# Shaping a minibinder against the toxin RelE

A phenylalanine flanked by lysines sits on a helix of the target, the addiction module toxin RelE from an unclassified Candidatus Omnitrophota bacterium. It places an oily ring beside positive charges, in a site made of helices and neighbouring loops.

Target sequence: MAEYAAYYFQTEGGRAPVEEFINGLDPAAQRKFFFKRSLLEEFGPRLPQPHAKRLEENLYELRFETHAGQIRAFYCFDGKRIILVHAMKKKTQKLPAQEFALAVQRKNTYLAHKG

Starting binder, 70 residues: SDEELLRRKMRKLERLLAQAGRDGEALASGSIGSEAAEERTQMRWLLTLAAIVDTILDMIAIIERIRAAQ

The two are predicted to dock like this:
């Protein structure tokens, strides 16, 4: 059964910002993230709303609720690889432009270096 | 309160289980009239199963908070 596999984007210094963000969550929120990641790995591009939302070409948002609020995780595809590029706690209904721009920047950085 | 929230999640779980049962029965019976309708039912069934797991994880977190407060 060929499935997708999720990976964390790494900066040039070797940091994994999404992994750091997830490690800072309380255990209940972490369990929900790992479940949602498993859904994403199983369904890949077929994962529909409300779990996933397409934001632009090859950039998607995974959403889930926790006691501490809604978490948004941003990802892109590289073949069967899912690259988690950014994650944040939602503070407003509208996605802040700088969070969106960071996700786009990291996607573009990753895709430019793989080739 | 967390006790009220837990009761709400339990009721949601009951509704989701009933929906999953209905969709599962329809899929197993082979009585769905078109390929498109069967596909929609299967997707709803899978999403209902995911919602069940999500609800259970919420309930676990609530129970942990209730126990920590005792």
């Amino acid at each position: 059964m060929a499935e997708y596999a999720a990976y964390y984007f790494q900066t040039e210094g070797g940091r994994a910002p999404v992994e750091e963000f997830i490690n800072g969550l309380d255990p209940a929120a972490q369990r929900k993230f790992f479940f949602k990641r498993s859904l994403l790995e199983e369904f890949g591009p077929r994962l529909p709303q409300p779990h996933a939302k397409r934001l632009e070409e090859n950039l998607y948002e995974l959403r889930f609720e926790t006691h501490a609020g809604q978490i948004r995780a941003f990802y892109c595809f590289d073949g069967k690889r899912i690259i988690l590029v950014h994650a944040m706690k939602k503070k407003t209904q509208k996605l802040p432009a700088q969070e969106f721009a960071l996700a786009v920047q990291r996607k573009n950085t990753y895709l430019a270096h793989k080739g | 309160s967390d006790e009220e929230l837990l009761r709400r999640k339990m009721r949601k779980l009951e509704r989701l289980l009933a929906q999953a049962g209905r969709d599962g029965e329809a899929l197993a019976s082979g009585s769905i009239g078109s390929e498109a309708a069967e596909e929609r039912t299967q997707m709803r069934w899978l999403l209902t199963l995911a919602a069940i797991v999500d609800t259970i994880l919420d309930m676990i977190a609530i129970i942990e908070r209730i126990r920590a407060a005792q």

All the structures and outcomes here are computed predictions, judged at the binding interface, and none is a measurement.

The binder meets the target with its second helix. Binder Leu46, Leu47, Ala50 and Val53 rest on target Phe43, Pro48, Leu39 and Phe35 respectively, and binder Leu57 lies against target Lys32 and Phe35. Binder Asp54, Asp58 and Glu64 form salt bridges, while binder Arg65 reaches target His67. Each round mutates the best design so far.

## Round 1: Positions 43 and 54

What happens with glutamine in place of both Met43 and Asp54? The pair is predicted to be severely damaging. Met43 only grazes the target, whereas Asp54 forms salt bridges with target Lys32 and Lys36, and the variant cannot be placed reliably. The lost charge is the likelier cause, though the mutations are not tested apart.

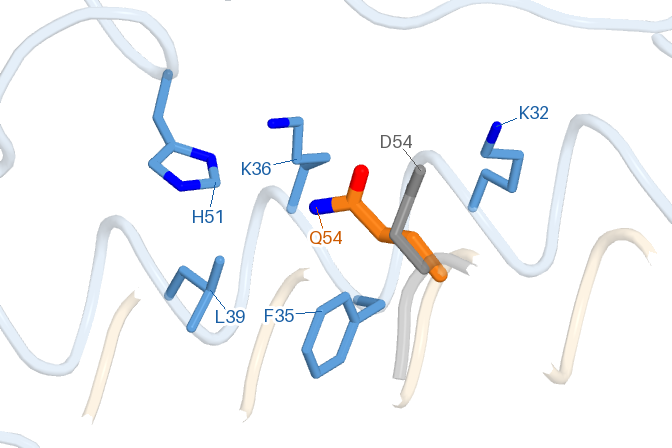
Glutamine (orange) in place of binder Asp54 (gray), with target residues including Lys32 and Lys36 in blue. Each close-up shows one of several predicted models, with close polar atoms joined by dashes; only those that persist from model to model count as bonds in the text.

## Round 2: Position 57

How does alanine fare in place of Leu57? It comes out far behind in the prediction. Leucine covers target Lys32 and Phe35, and with alanine no dependable binding arrangement emerges. A lone methyl group is probably too short to fill that space.

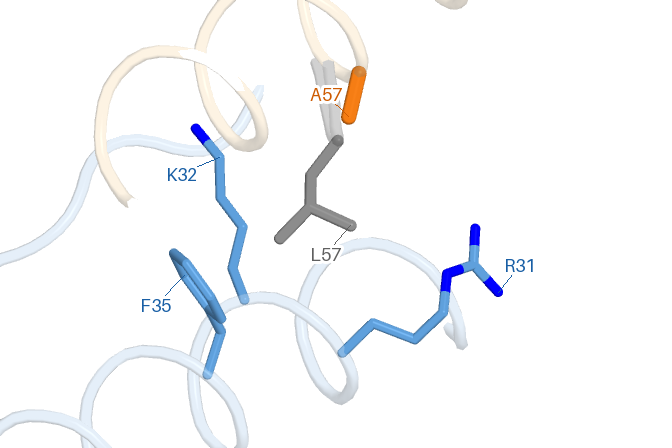
Alanine in place of binder Leu57, with target Arg31, Lys32 and Phe35.

## Round 3: Positions 47 and 65

What does isoleucine do in place of both Leu47 and Arg65? The combination is predicted to be very damaging. Leu47 rests on target Pro48, and Arg65 lies against target His67 and hydrogen-bonds to it; the variant's position is uncertain. Isoleucine branches nearer the backbone than leucine and lacks arginine's polar tip, so either mutation could be responsible.

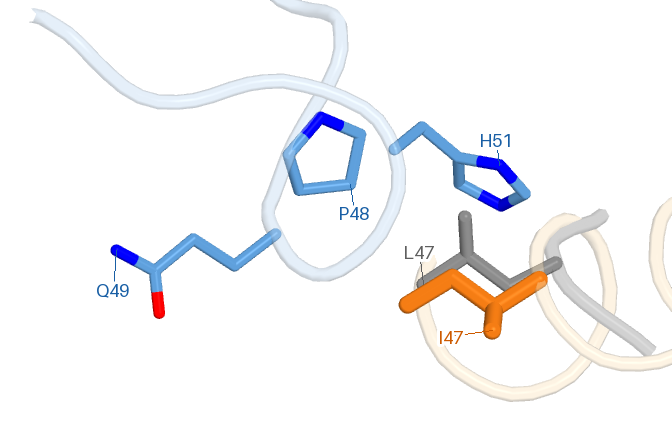
Isoleucine in place of binder Leu47, with target Pro48, Gln49 and His51.

## Round 4: Positions 61 and 65

What if isoleucine in place of Arg65 comes with serine in place of Ala61? This comes out far behind in the prediction. Serine, like alanine, only skims the target. Isoleucine still leans on target His67 but loses the hydrogen bond, a plausible cause, although serine may also weaken the helix.

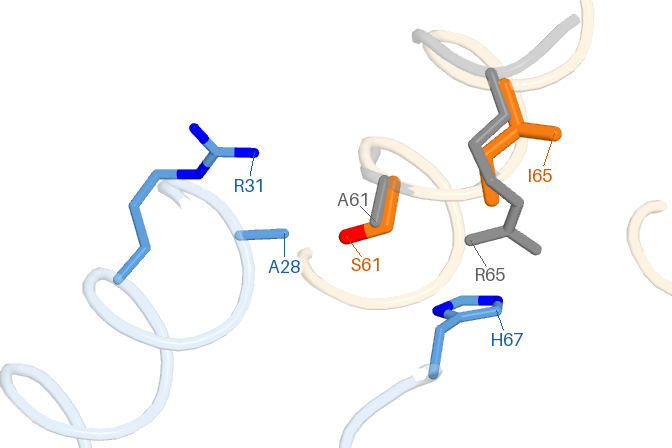
Isoleucine in place of binder Arg65 and serine in place of Ala61, with target Ala28, Arg31 and His67.

## Round 5: Positions 5 and 43

What follows from glutamate in place of Leu5 and phenylalanine in place of Met43? The pair is predicted to be advantageous, and both mutations are carried forward. Position 5, on the first helix, has no lasting target contact before or after. Methionine merely brushes target Arg46 and Pro48, whereas the new ring settles against target Phe43 and Arg46. An aromatic face suits both another ring and arginine's flat end, which probably explains the gain.

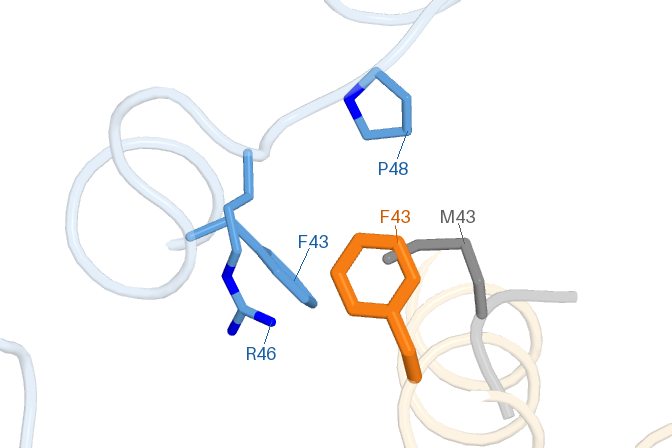
Phenylalanine in place of binder Met43, with target Phe43, Arg46 and Pro48.

## Round 6: Positions 43 and 64

How does the binder respond to leucine in place of Phe43 and methionine in place of Glu64? It comes out far behind in the prediction. Leucine keeps contact with target Phe43 but loses target Arg46. Uncharged methionine hardly meets target Arg31, where glutamate forms a salt bridge. Both losses may contribute.

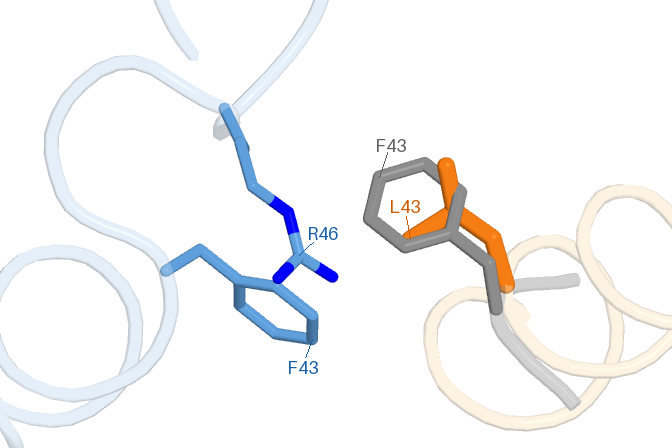
Leucine in place of binder Phe43, with target Phe43 and Arg46.

## Round 7: Positions 43 and 47

What about methionine in place of binder Phe43, with tyrosine in place of Leu47? Together they are predicted to be damaging. Methionine returns to grazing the target. Tyrosine trades leucine's contacts with target Phe43 and Pro48 for Pro50 and His51, and these new partners apparently do not make up for the lost packing.

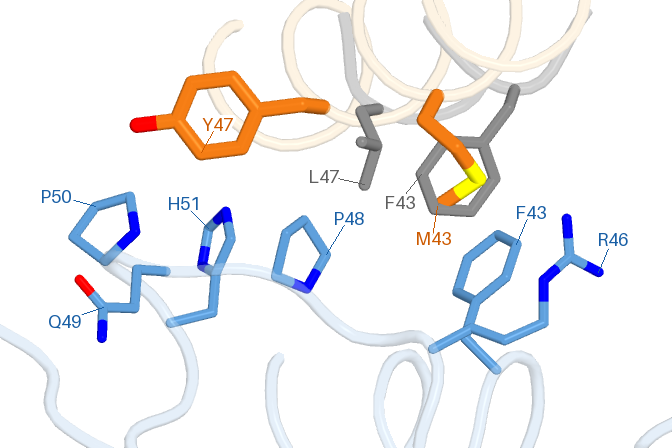
Tyrosine in place of binder Leu47 and methionine in place of Phe43, with target Phe43, Arg46, Pro48, Pro50 and His51.

## Round 8: Positions 43 and 58

Where do valine in place of Phe43 and alanine in place of Asp58 leave the binder? It comes out far behind in the prediction, without a trustworthy placement. The ring that meets target Phe43 and Arg46 is gone, as is the charge that pairs with target Lys32, and their effects cannot be separated.

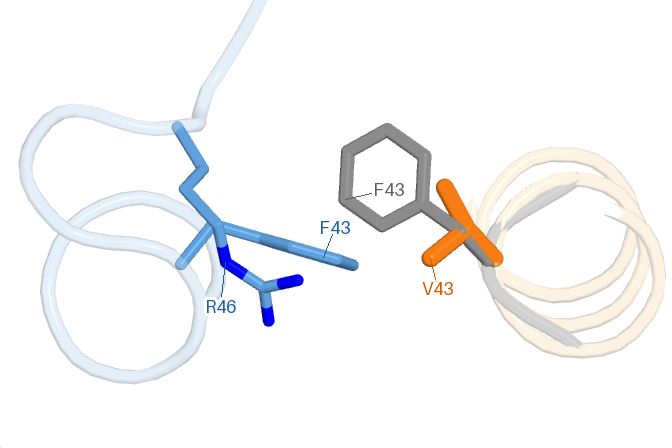
Valine in place of binder Phe43, laid onto the earlier design's pose, with target Phe43 and Arg46.

## Round 9: Position 53

What is the effect of isoleucine in place of Val53? It is predicted to be tolerated, finishing about level, and valine stays. Both side chains rest on target Phe35, so the extra carbon seems to fit without adding anything useful.

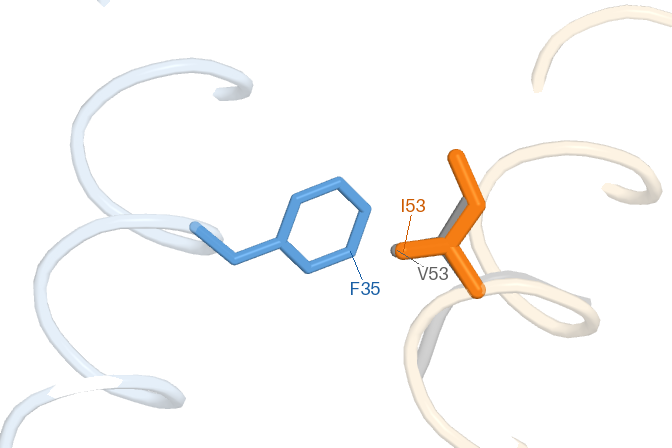
Isoleucine in place of binder Val53, with target Phe35.

## Round 10: Positions 47 and 65

How do glutamine in place of Leu47 and glutamate in place of Arg65 fare? They are predicted to be strongly damaging. Glutamine keeps target Pro48 but loses target Phe43. Glutamate touches target His67 without arginine's hydrogen bond, hinting again that contact alone is insufficient there.

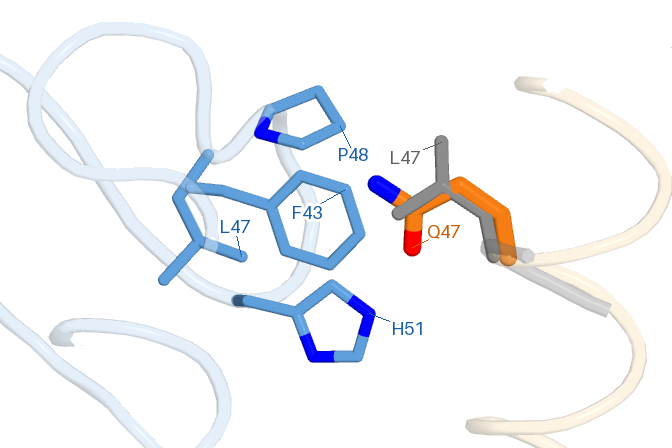
Glutamine in place of binder Leu47, with target Phe43, Pro48 and His51.

## Round 11: Positions 54 and 64

What comes of tryptophan in place of Asp54 and aspartate in place of Glu64? The variant comes out far behind in the prediction, and how it would sit is unclear. Tryptophan puts neutral bulk where an acid pairs with target Lys32 and Lys36. Aspartate keeps its predecessor's charge but may be too short to reach target Arg31.

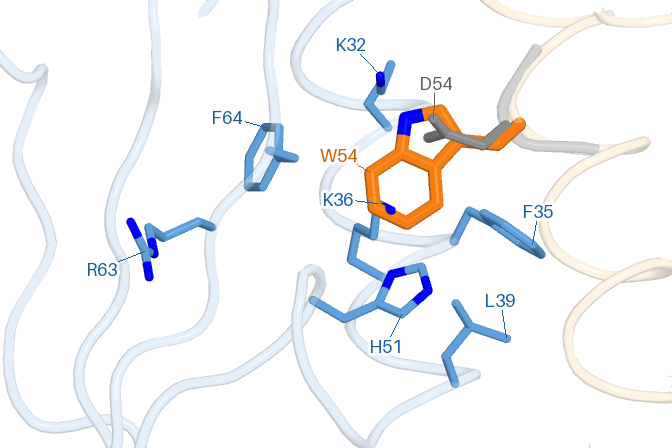
Tryptophan in place of binder Asp54, laid onto the earlier design's pose, with target Lys32, Phe35, Lys36 and Leu39.

## Round 12: Positions 38 and 46

What happens with arginine in place of both Glu38 and Leu46? The variant comes out ahead in the prediction and becomes the best design so far. Neither residue at position 38 holds a steady target contact. Leu46 by now only brushes target Phe43, whereas arginine lies along target Phe43 and Glu42 and forms a salt bridge with the latter. Its long stem and charged tip seem well matched to a ring beside an acid.

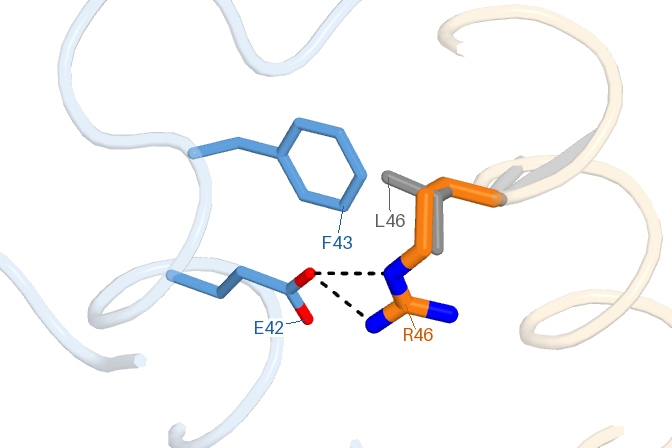
Arginine in place of binder Leu46, with target Glu42 and Phe43.

## Round 13: Position 46

How does asparagine do in place of binder Arg46? It is predicted to be highly damaging. The short, neutral side chain still touches target Phe43 but loses both the packing and the salt bridge with target Glu42. This single mutation supports the inference that position 46 drives the previous gain.

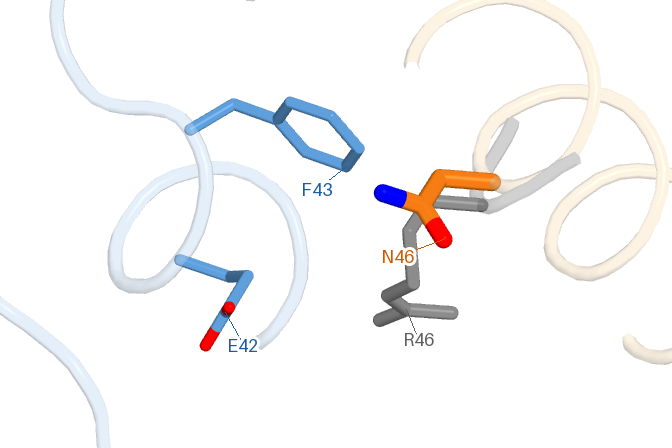
Asparagine in place of binder Arg46, with target Glu42 and Phe43.

## Round 14: Position 47

What does glutamine in place of Leu47 do alone? It comes out behind in the prediction. Glutamine stays on target Pro48 and gains a hydrogen bond to target His51, but gives up target Phe43. Here a new polar bond appears to be worth less than the hydrophobic contact it replaces.

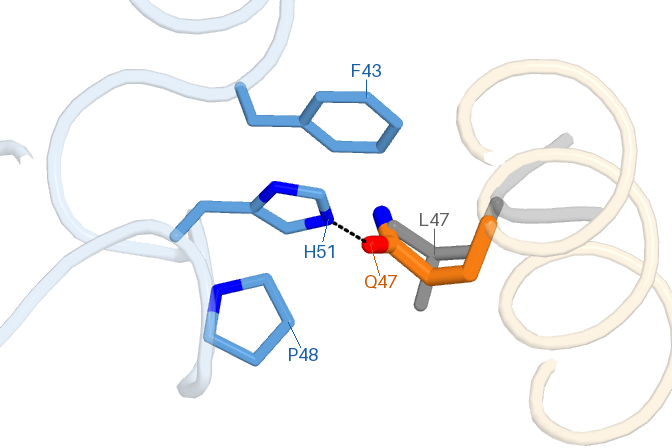
Glutamine in place of binder Leu47, with target Phe43, Pro48 and His51.

## Round 15: Positions 46 and 47

What if the binder has leucine in place of Arg46 and asparagine in place of Leu47? The pair is predicted to be severely damaging. Leucine meets target Phe43 but cannot pair with target Glu42, and asparagine only skims the loop around target Pro48. The binder's unchanged Phe43 also loses its contact with target Phe43, suggesting that these neighbours support one another.

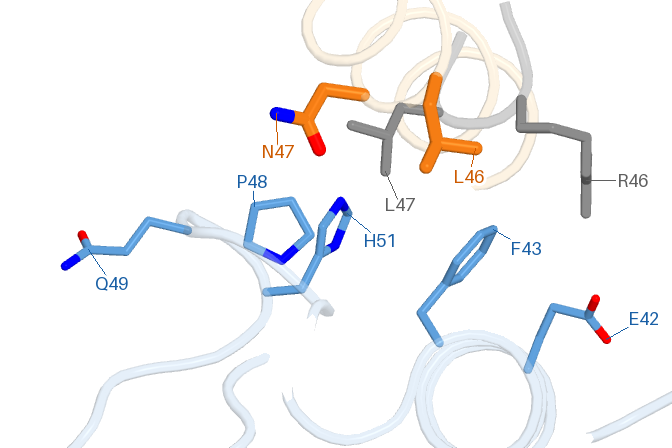
Asparagine in place of binder Leu47 and leucine in place of Arg46, with target Glu42, Phe43 and Pro48.

## Round 16: Positions 43 and 46

How does the binder fare with leucine in place of Phe43 and threonine in place of Arg46? It comes out far behind in the prediction. Both positions still touch target Phe43, but the link to target Glu42 disappears. That loss is the likely cause, though removing the ring may add to it.

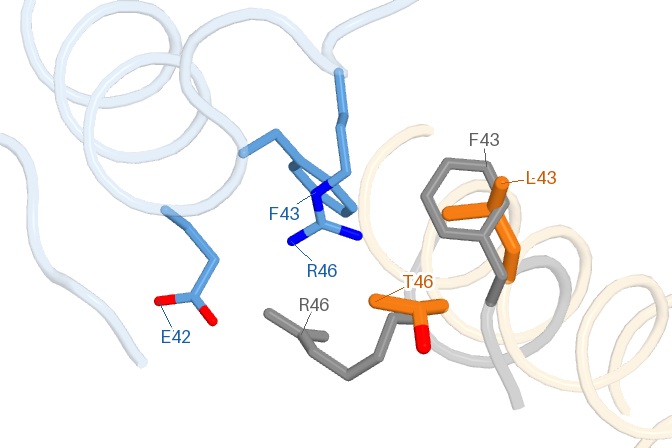
Threonine in place of binder Arg46 and leucine in place of Phe43, with target Glu42, Phe43 and Arg46.

## Round 17: Position 54

What follows from glutamate in place of Asp54? It is predicted to be advantageous and is carried forward. Glutamate preserves the salt bridges with target Lys32 and Lys36, and also presses against those lysines and target Phe35. Its extra methylene group seems to add packing while keeping the charges paired.

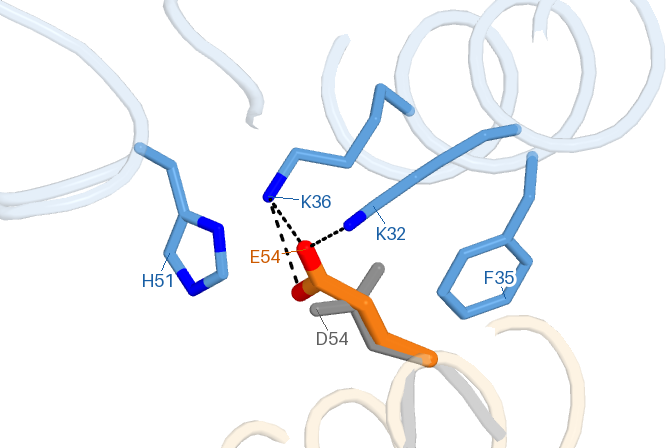
Glutamate in place of binder Asp54, with target Lys32, Phe35 and Lys36.

## Round 18: Positions 58 and 64

What about asparagine in place of Asp58, with arginine in place of Glu64? The variant comes out far behind in the prediction and finds no convincing seat on the target. One mutation neutralizes a partner of target Lys32, and the other reverses the charge facing target Arg31. Lost attraction and new repulsion could both be involved.

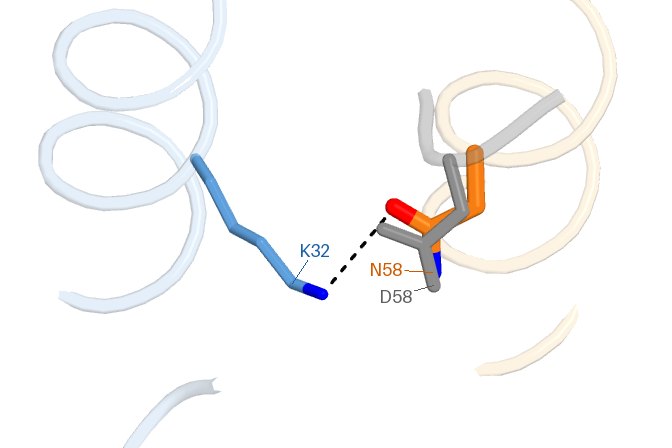
Asparagine in place of binder Asp58, with target Lys32.

## Round 19: Positions 57 and 60

What do arginine in place of Leu57 and valine in place of Ile60 bring? They are predicted to be very damaging, leaving the complex poorly defined. Leu57 rests on target Phe35, while Ile60 scarcely reaches target Arg31. Arginine is the stronger suspect, since it removes the leucine and brings positive charge near target Arg31 and Lys32.

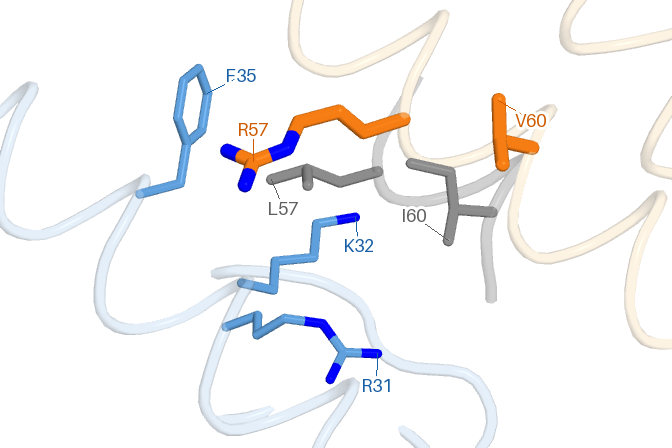
Arginine in place of binder Leu57 and valine in place of Ile60, with target Arg31, Lys32 and Phe35.

## What this target wants from a binder

The best design overall comes from round 17. It is far ahead of the start in the prediction, with a confidently modelled interface. It carries glutamate in place of Leu5 and Asp54, arginine in place of Glu38 and Leu46, and phenylalanine in place of Met43.

Final sequence: SDEEELRRKMRKLERLLAQAGRDGEALASGSIGSEAARERTQFRWRLTLAAIVETILDMIAIIERIRAAQ

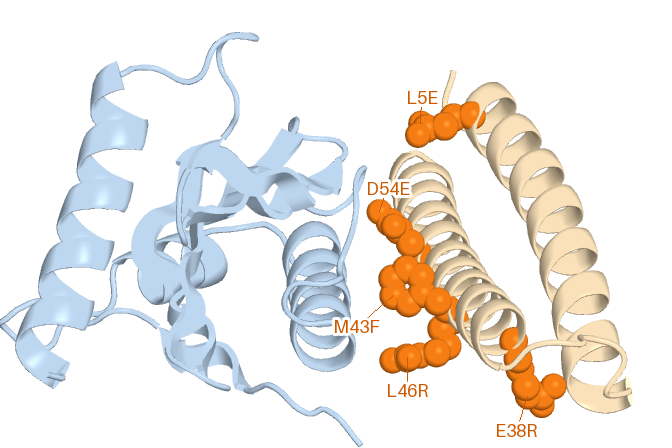
The final complex, with the target pale blue, the binder pale orange and side chains that differ from the start as orange spheres.

The predictions favor a helix whose chemistry changes along its length. At one end, they favor an aromatic ring at binder position 43 and leucine at 47, gathered around target Phe43 and Pro48, with arginine at 46 reaching target Glu42. In the middle, target Phe35 is suited by leucine at 57 and valine or isoleucine at 53. Binder Ala50 rests on target Leu39 but is never varied.

For the target's positive patch, the predictions favor acids: glutamate at binder position 54 for Lys32 and Lys36, aspartate at 58 for Lys32, and glutamate at 64 for Arg31. Arginine at 65 supplies the hydrogen bond to target His67. The evidence for 58, 64 and 65 comes only from paired mutations, and those at 5 and 38 may simply be passengers.

The changes to avoid, by these predictions, are shrinking binder Leu57, making position 47 polar, giving up the ring at 43 or the arginine at 46, and removing or reversing the negative charges that face the target's positive patch.